# Fitting an antibody Fv to a DUF4325 domain

The starting design is an antibody Fv that sits against a helical stretch and neighboring loops of a DUF4325 domain-containing protein from Bradyrhizobium. All structures and binding outcomes here come from prediction, not experiment. Residues are numbered sequentially along each chain.

Target: MTTVIDIGRDFSRTPGGRLISDGPFSGQLFRDRTLAPALKDAVARGEKVTVVLDGPRGYLSSFLEEAFGGLVRFRVFDQKQLSGALEIVARDPFYEPYKRLALRYISEAKPSAIAAG

Starting design: VH: EVQLQESGPSLVKPSQTLSLTCSVTGDSISRNIWSWIRKFPGNKLEYMGYILTDRFTSYHPSLKSRISITRDTSKNQYYLQLNSVTTEDTATYYCARHPLDYWGQGTSVTVSS VL: DIVLTQSPATLSVTPGDSVSLSCRASQSVRIYLHWYQQKSHESPRLLIKYAKNLESGIPSRFSGSGSGTDFTLSINSVETEDFGMYFCQQAYSVPYTFGGGTKLEIK

Predicted starting complex, target first:
């Protein structure tokens, strides 16, 4: 069984910036309230989470880095766990650059020595 | 309303670098993907590439060794550099927002000695 | 690279005629095919996105059809302001490519 998170339907059609302190629908909020809990449940059951990027007009790079790169930076998951549990989907090719950028943020992220909050 | 405006030289000598600026109003270049397209004599259009972030660009394979697209988010501008130009680079250059829904007016560039 | 072939290269018509312009792709681009109009000394203007969807502000005499490899732009009752170049463009895979264009001309 696969959990599907459709960002445009389930979170926001206008995702915001990096942190909750920057405004509504931030990458931090998405990671902490929606993405990380779903991934933890899916890993526990041996299942996957699919994140669909379609819907919003576009994304700030800071949203994508905080939401996806932040999973690794804050030691929520490592890259190996994410490759097995997370699938990022761009159905319309318009969203393919955002998918590639999110995957790049995951691959390039380095765990912090102390979890940042 | 989104508006794009190209600026730069109309004449460049062979072997020099072509440098163009796209000024954007009505939208933030930080949010969307921004493109350069050119139209050759004879009405042939070529998609040259795009920029998403300072470190995330995509270029047409035939241009990859000589093209650079950069941006300055504080000025809301993005730029085209095309190195080592030849007469075959003579074209009208357009900036446009991905997925090409808003275009600049175009700037004609001639490469000639 | 996905090659887009437009035909005819030139189409000479009288205002009031209805016309169809063809765009054929070398491999499937599904629905990710857009149509642009470019009049003399102007920038391209988006007419149709996703093969069939009329862009806001474009007259209803323009319509698009097709999917996969075979696409058509139709103009019902051509008006004098419609003369110019028409390009198809695929947005399915990089590098994005344009067709060679169809010139719609009077007489």
């Amino acid at each position: 069984m696969t959990t599907v998170i459709d960002i445009g339907r389930d979170f926001s059609r206008t995702p915001g910036g990096r942190l909750i302190s920057d405004g509504p629908f931030s990458g931090q909020l998405f990671r902490d309230r929606t993405l990380a809990p779903a991934l933890k449940d899916a890993v526990a059951r041996g299942e996957k989470v699919t994140v669909v990027l379609d819907g919003p007009r576009g994304y700030l790079s800071s949203f994508l880095e905080e939401a996806f790169g932040g999973l690794v930076r804050f030691r929520v998951f490592d890259q190996k766990q994410l490759s097995g549990a997370l699938e990022i989907v761009a159905r319309d090719p318009f969203y393919e650059p955002y998918k590639r950028l999110a995957l790049r943020y995951i691959s390039e992220a380095k765990p912090s020595a102390i979890a940042a909050g | 309303e989104v508006q794009l405006q190209e600026s730069g030289p109309s004449l460049v000598k062979p072997s020099q670098t072509l440098s163009l600026t796209c000024s954007v109003t009505g939208d933030s270049i930080s949010r969307n993907i921004w493109s350069w397209i050119r139209k050759f004599p004879g009405n042939k259009l070529e998609y040259m590439g795009y920029i998403l972030t300072d470190r995330f660009t995509s270029y047409h394979p035939s241009l990859k060794s000589r093209i650079s697209i950069t941006r300055d988010t504080s000025k809301n501008q993005y730029y085209l550099q095309l190195n080592s130009v030849t007469t075959e680079d003579t074209a009208t250059y357009y900036c446009a927002r991905h997925p090409l829904d808003y275009w600049g007016q175009g700037t004609s560039v001639t490469v000639s000695s | 690279d996905i090659v887009l072939t437009q035909s005819p290269a030139t189409l000479s018509v009288t205002p009031g005629d209805s016309v169809s312009l063809s765009c054929r792709a070398s491999q499937s681009v599904r629905i990710y095919l857009h149509w642009y109009q470019q009049k003399s000394h102007e920038s391209p203007r988006l007419l149709i996105k996703y093969a069939k969807n009329l862009e806001s502000g474009i007259p209803s005499r323009f319509s698009g059809s097709g999917s996969g490899t075979d696409f058509t732009l139709s103009i019902n009752s051509v008006e004098t302001e419609d003369f110019g170049m028409y390009f198809c463009q695929q947005a399915y895979s990089v590098p994005y490519t344009f067709g060679g264009g169809t010139k719609l001309e009077i007489k």

VH CDR-H1 and CDR-H2 cover target Pro97, Tyr98, Arg100 and Leu101 on the helical face, with CDR-H1 also reaching loop residues Pro15 and Leu60. CDR-H3 lies against target Phe94, and two VL tyrosines meet target Asp92. Each mutant is compared with the baseline, the best design up to that point.

## 1. VH Arg31 to Val

This CDR-H1 change is computed to be neutral. Arg31 hydrogen-bonds to the backbone of target Pro15 and, through its own backbone, to target Tyr98. Valine loses both bonds but still packs against target Leu60, suggesting that the bonds contribute little. The baseline keeps arginine.

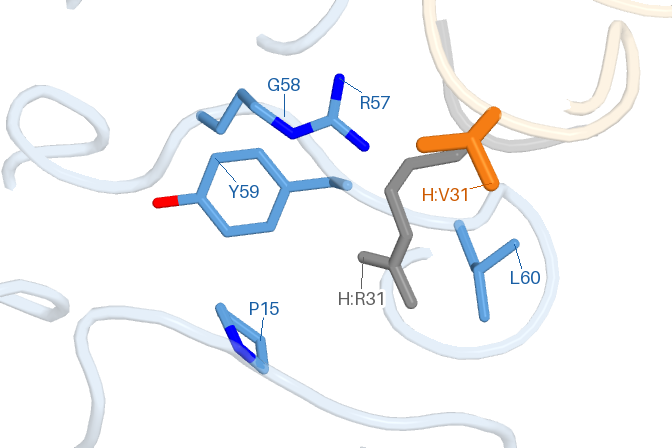
VH Arg31 to Val near target Pro15 and Leu60, with the old side chain gray, the new one orange and target residues blue. In every panel, a dashed line is a polar contact in that particular model; the text follows the consensus of the predictions, so the two can differ.

## 2. VL Tyr50 to Glu

Glutamate at this CDR-L2 position is computed to be strongly unfavorable. The tyrosine packs against target Asp92 and hydrogen-bonds to it, whereas the mutant cannot be placed reliably on the target. Losing the ring and bringing two carboxylates together are plausible causes.

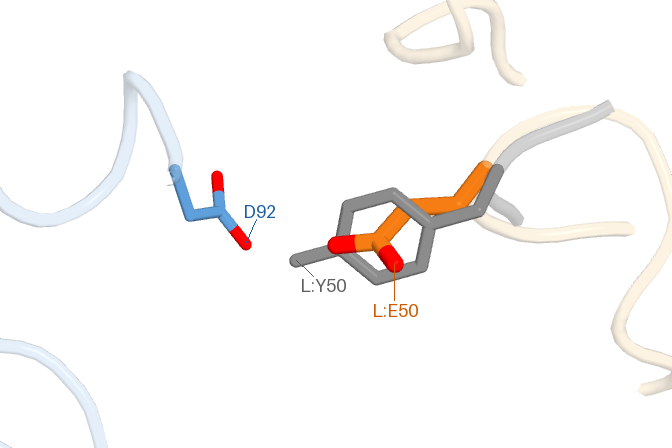
VL Tyr50 to Glu beside target Asp92, overlaid on the baseline pose.

## 3. VH Ile33 to Pro

The computed effect is strongly unfavorable. In CDR-H1, Ile33 touches target Pro97 and Tyr98, while proline reaches only Pro97. Its compact ring probably covers less of this nonpolar patch and may also distort the backbone.

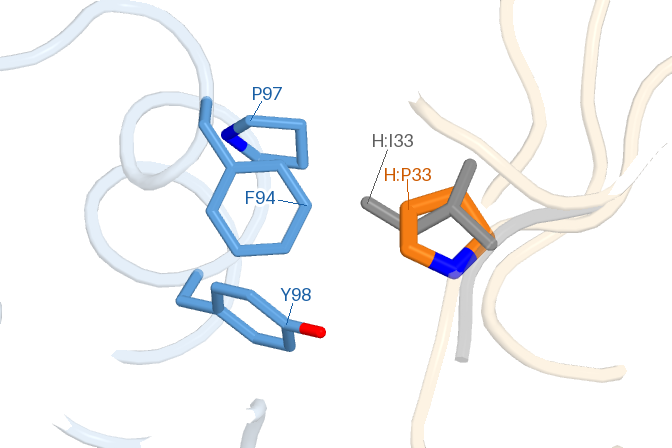
VH Ile33 to Pro with target Phe94, Pro97 and Tyr98.

## 4. VH Pro99 to Gln and VL Tyr50 to Phe

Together, these changes are computed to be unfavorable. VH Pro99, in CDR-H3, rests on target Phe94, and VL Tyr50 bonds to target Asp92. Neither replacement keeps a steady contact. Phenylalanine lacks the hydrogen-bonding hydroxyl and glutamine is more polar than proline, but their separate costs are unknown.

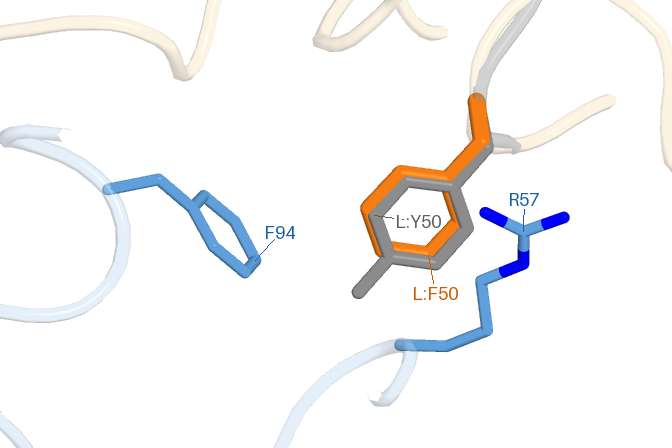
VL Tyr50 to Phe with target Arg57 and Phe94, the old binder overlaid on the new pose.

## 5. VH Tyr50 to Lys

This CDR-H2 change is computed to be strongly unfavorable. Tyrosine packs on target Pro97, a common pairing of an aromatic face with a proline ring. With lysine, no dependable pose emerges, perhaps because a flexible, charged chain cannot supply that flat surface.

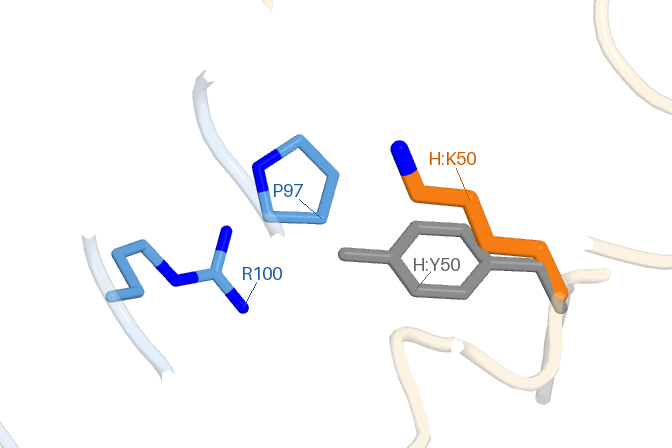
VH Tyr50 to Lys near target Pro97 and Arg100, overlaid on the baseline pose.

## 6. VH Ser30 to Arg and VL Tyr92 to Gln

The pair is computed to be favorable and enters the baseline. In CDR-H1, Ser30 grazes target Tyr59 and Leu60, and the longer arginine also brushes target Ser61 and Ser62. In CDR-L3, tyrosine and glutamine alike only skim target Pro93. Such light contacts do not explain the gain, and neither change can be credited alone.

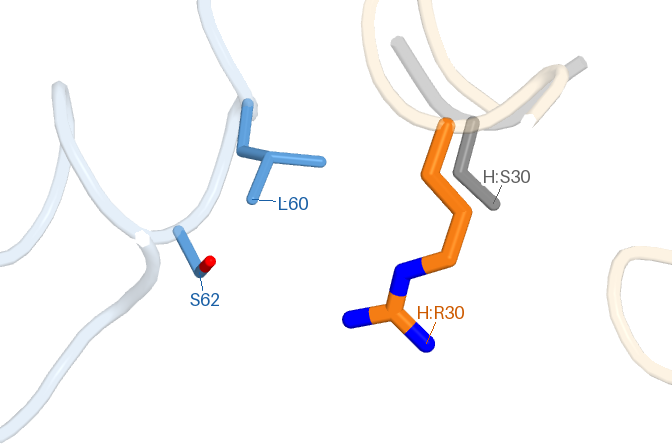
VH Ser30 to Arg beside target Leu60 and Ser62.

## 7. VH Ser58 to Tyr

Tyrosine here is computed to be favorable and is carried forward. Neither residue at this CDR-H2 position holds a steady contact with the target. Elsewhere, however, VH Phe56 now packs on target Arg104, and VH His98 hydrogen-bonds to the backbone of target Phe94. The benefit may be indirect, with the larger ring settling neighboring side chains.

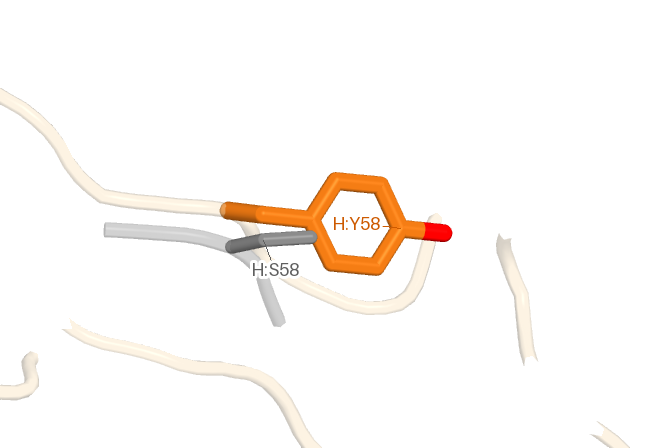
VH Ser58 to Tyr, with no target residue close enough to be drawn.

## 8. VH Arg31 to Leu

The computed outcome is neutral, and arginine stays. Leucine gives up the hydrogen bond to target Pro15, packs along target Gly58, Tyr59 and Leu60, and bonds through its backbone to target Tyr98. Arginine, valine and leucine all touch Leu60 and fare alike, so some nonpolar contact seems sufficient here.

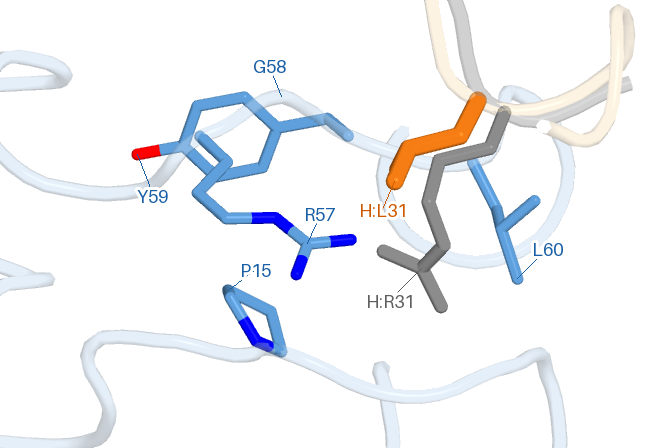
VH Arg31 to Leu with target Pro15 and the Arg57 to Leu60 loop.

## 9. VH Tyr50 to Ala

Alanine is computed to be strongly unfavorable. The pose shifts, and position 50 touches target Phe94 instead of Pro97. VH Ile33 also leaves Pro97 for Phe94, while VH Arg31 loses target Pro15 and Leu60. Since both alanine and lysine fare poorly, the ring itself probably helps hold the Fv in register.

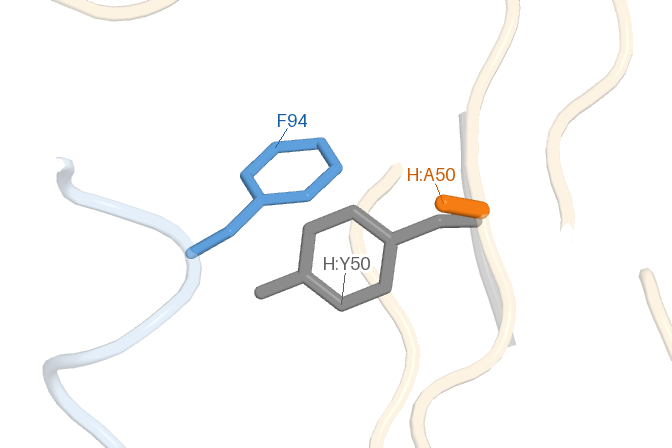
VH Tyr50 to Ala with target Phe94, the old binder overlaid on the new pose.

## 10. VH Leu52 to Ala

Shortening this CDR-H2 side chain is computed to be strongly unfavorable. Leucine spans target Pro97, Tyr98 and Leu101, whereas alanine holds none of them. VH Thr53 picks up Leu101, but that apparently cannot replace a branched hydrophobic group in the middle of the patch.

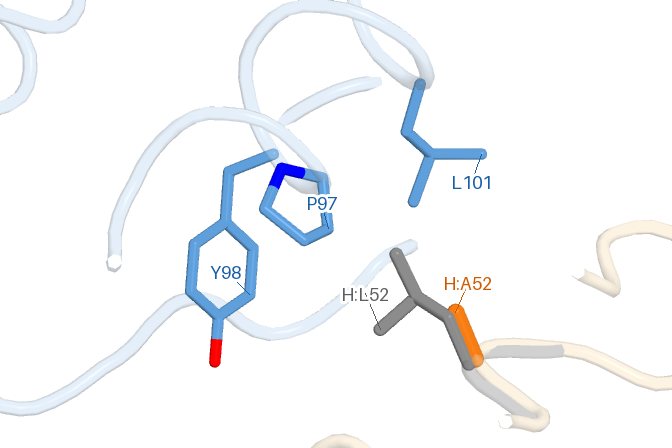
VH Leu52 to Ala facing target Pro97, Tyr98 and Leu101.

## 11. VL Tyr32 to Lys

For this CDR-L1 change, the computed result is strongly unfavorable. Tyrosine lies against target Asp92 and Pro93, and the lysine mutant has no well-defined pose. Although lysine could in principle pair with the aspartate, ring packing appears to matter more, and nearby target Arg91 may repel it.

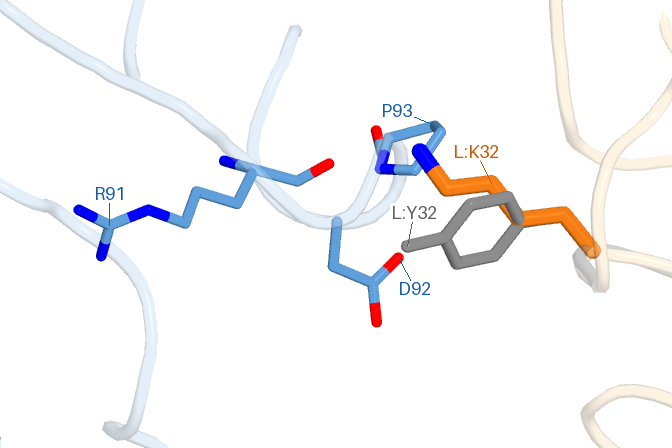
VL Tyr32 to Lys near target Arg91, Asp92 and Pro93, overlaid on the baseline pose.

## 12. VL Tyr32 to Arg and VL Ala91 to Thr

This combination is computed to be strongly unfavorable. It removes the ring from target Asp92 and Pro93 and enlarges a CDR-L3 residue that only grazes Pro93. The mutant's placement is uncertain. The result echoes lysine at VL position 32, although threonine may contribute.

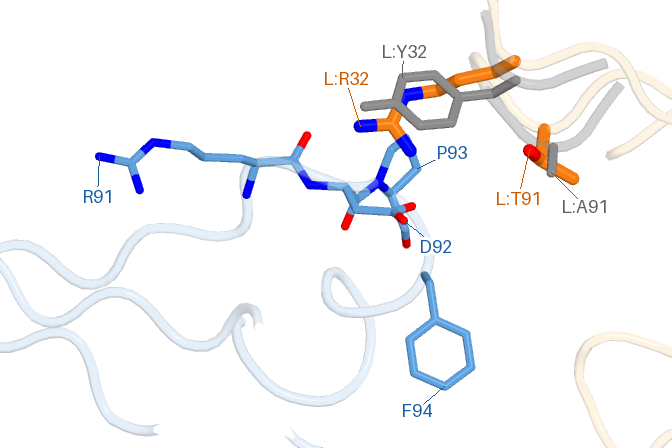
VL Tyr32 to Arg and VL Ala91 to Thr near target Arg91 to Phe94, overlaid on the baseline pose.

## 13. VH Tyr50 to Lys

Repeated on the current baseline, this change is again computed to be strongly unfavorable. The ring on target Pro97 is gone and no reliable pose is found, so the changes adopted since mutant 5 do not compensate.

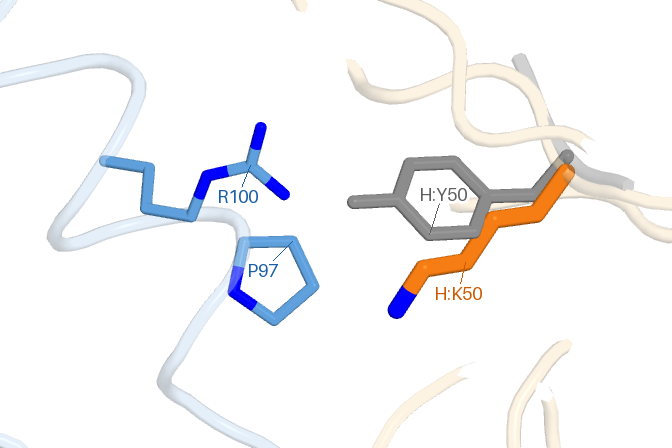
VH Tyr50 to Lys beside target Pro97 and Arg100, overlaid on the baseline pose.

## 14. VH Pro99 to Leu

Leucine is computed to be neutral and is not adopted. It packs on target Phe94 as proline does, although VH His98 loses its hydrogen bond to that residue's backbone. The contact evidently does not require proline's rigid ring.

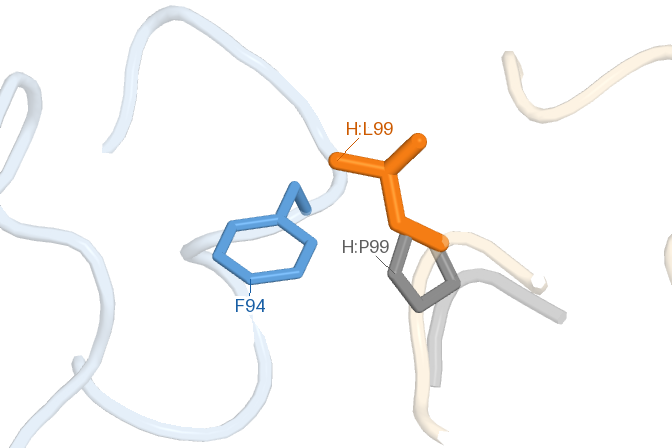
VH Pro99 to Leu against target Phe94.

## 15. VH Pro99 to Arg

This change is computed to be favorable and joins the baseline. Arginine preserves the packing on target Phe94 while adding a salt bridge to target Asp92 and a hydrogen bond to target Tyr95. VH His98 loses its bond to Phe94, but VH Arg97 is no longer close to the like-charged target Arg57. Leucine supplies packing alone, so the advantage probably comes from a long stem ending in a positive, hydrogen-bonding group.

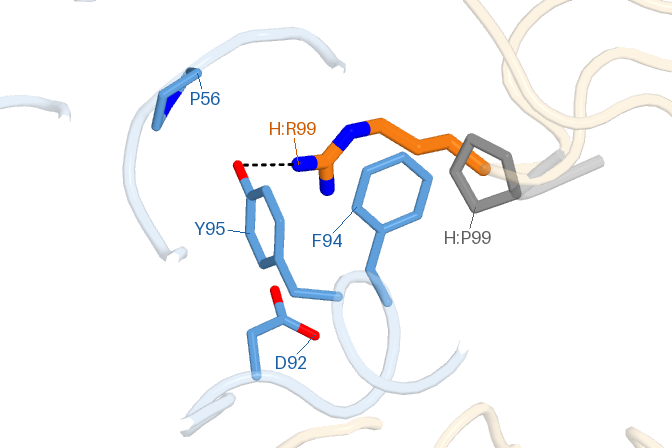
VH Pro99 to Arg among target Pro56, Asp92, Phe94 and Tyr95.

## 16. VL Tyr32 to Ala and VL Tyr50 to Phe

The two changes are computed to be strongly unfavorable together. Alanine loses the packing on target Asp92 and Pro93, while phenylalanine still touches Asp92 but cannot hydrogen-bond to it. Elsewhere, VH Tyr50 gains a bond to target Arg100, and VH Arg31 approaches the like-charged target Arg57. The result fits a preference for both VL tyrosines without separating their roles.

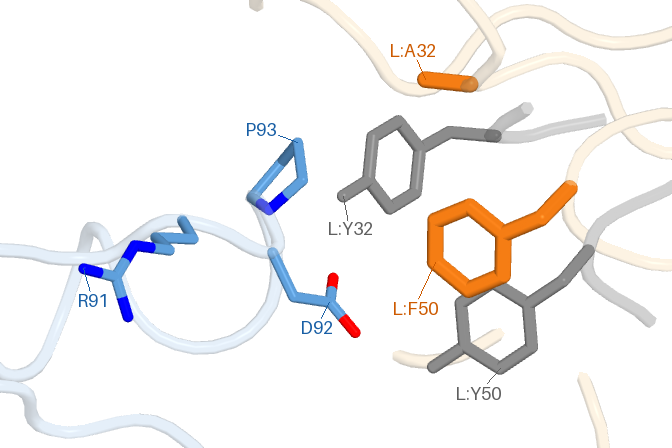
VL Tyr32 to Ala and VL Tyr50 to Phe with target Arg91, Asp92 and Pro93.

## What the target asks of a binder

The best design is mutant 15, which carries VH Ser30 to Arg, Ser58 to Tyr and Pro99 to Arg, plus VL Tyr92 to Gln. It is computed to be far more favorable than the start, with a confidently modelled interface.

Final design: VH: EVQLQESGPSLVKPSQTLSLTCSVTGDSIRRNIWSWIRKFPGNKLEYMGYILTDRFTYYHPSLKSRISITRDTSKNQYYLQLNSVTTEDTATYYCARHRLDYWGQGTSVTVSS VL: DIVLTQSPATLSVTPGDSVSLSCRASQSVRIYLHWYQQKSHESPRLLIKYAKNLESGIPSRFSGSGSGTDFTLSINSVETEDFGMYFCQQAQSVPYTFGGGTKLEIK

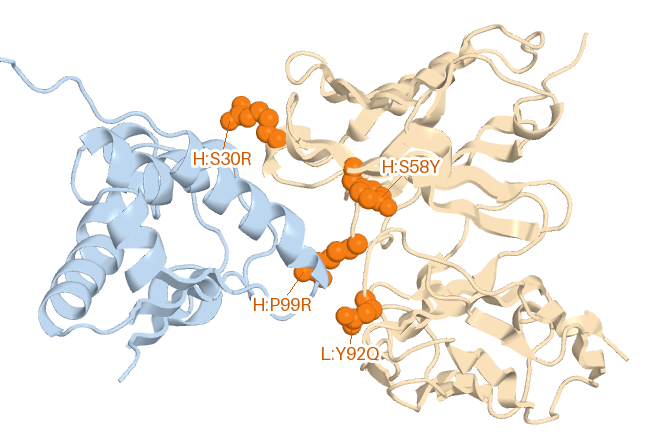
The final complex, with the target pale blue, the binder pale orange and side chains that differ from the start as orange spheres.

The predictions favor substantial nonpolar side chains over target Pro97, Tyr98 and Leu101: an aromatic ring at VH 50 and branched groups at VH 33 and 52. VH Phe56 extends this cover, though it is never varied. Around target Asp92 and Pro93, they favor tyrosines at VL 32 and 50, with arginine at VH 99 lying on Phe94 and reaching Asp92 and Tyr95.

VH 31 tolerates arginine, valine or leucine. VH Tyr58 and the pairing of VH Arg30 with VL Gln92 help in the predictions for less certain reasons. The changes to avoid are shrinking the central packing residues, placing proline at VH 33, and trading the tyrosines at VH 50, VL 32 or VL 50 for charged side chains, even when an opposite charge lies nearby.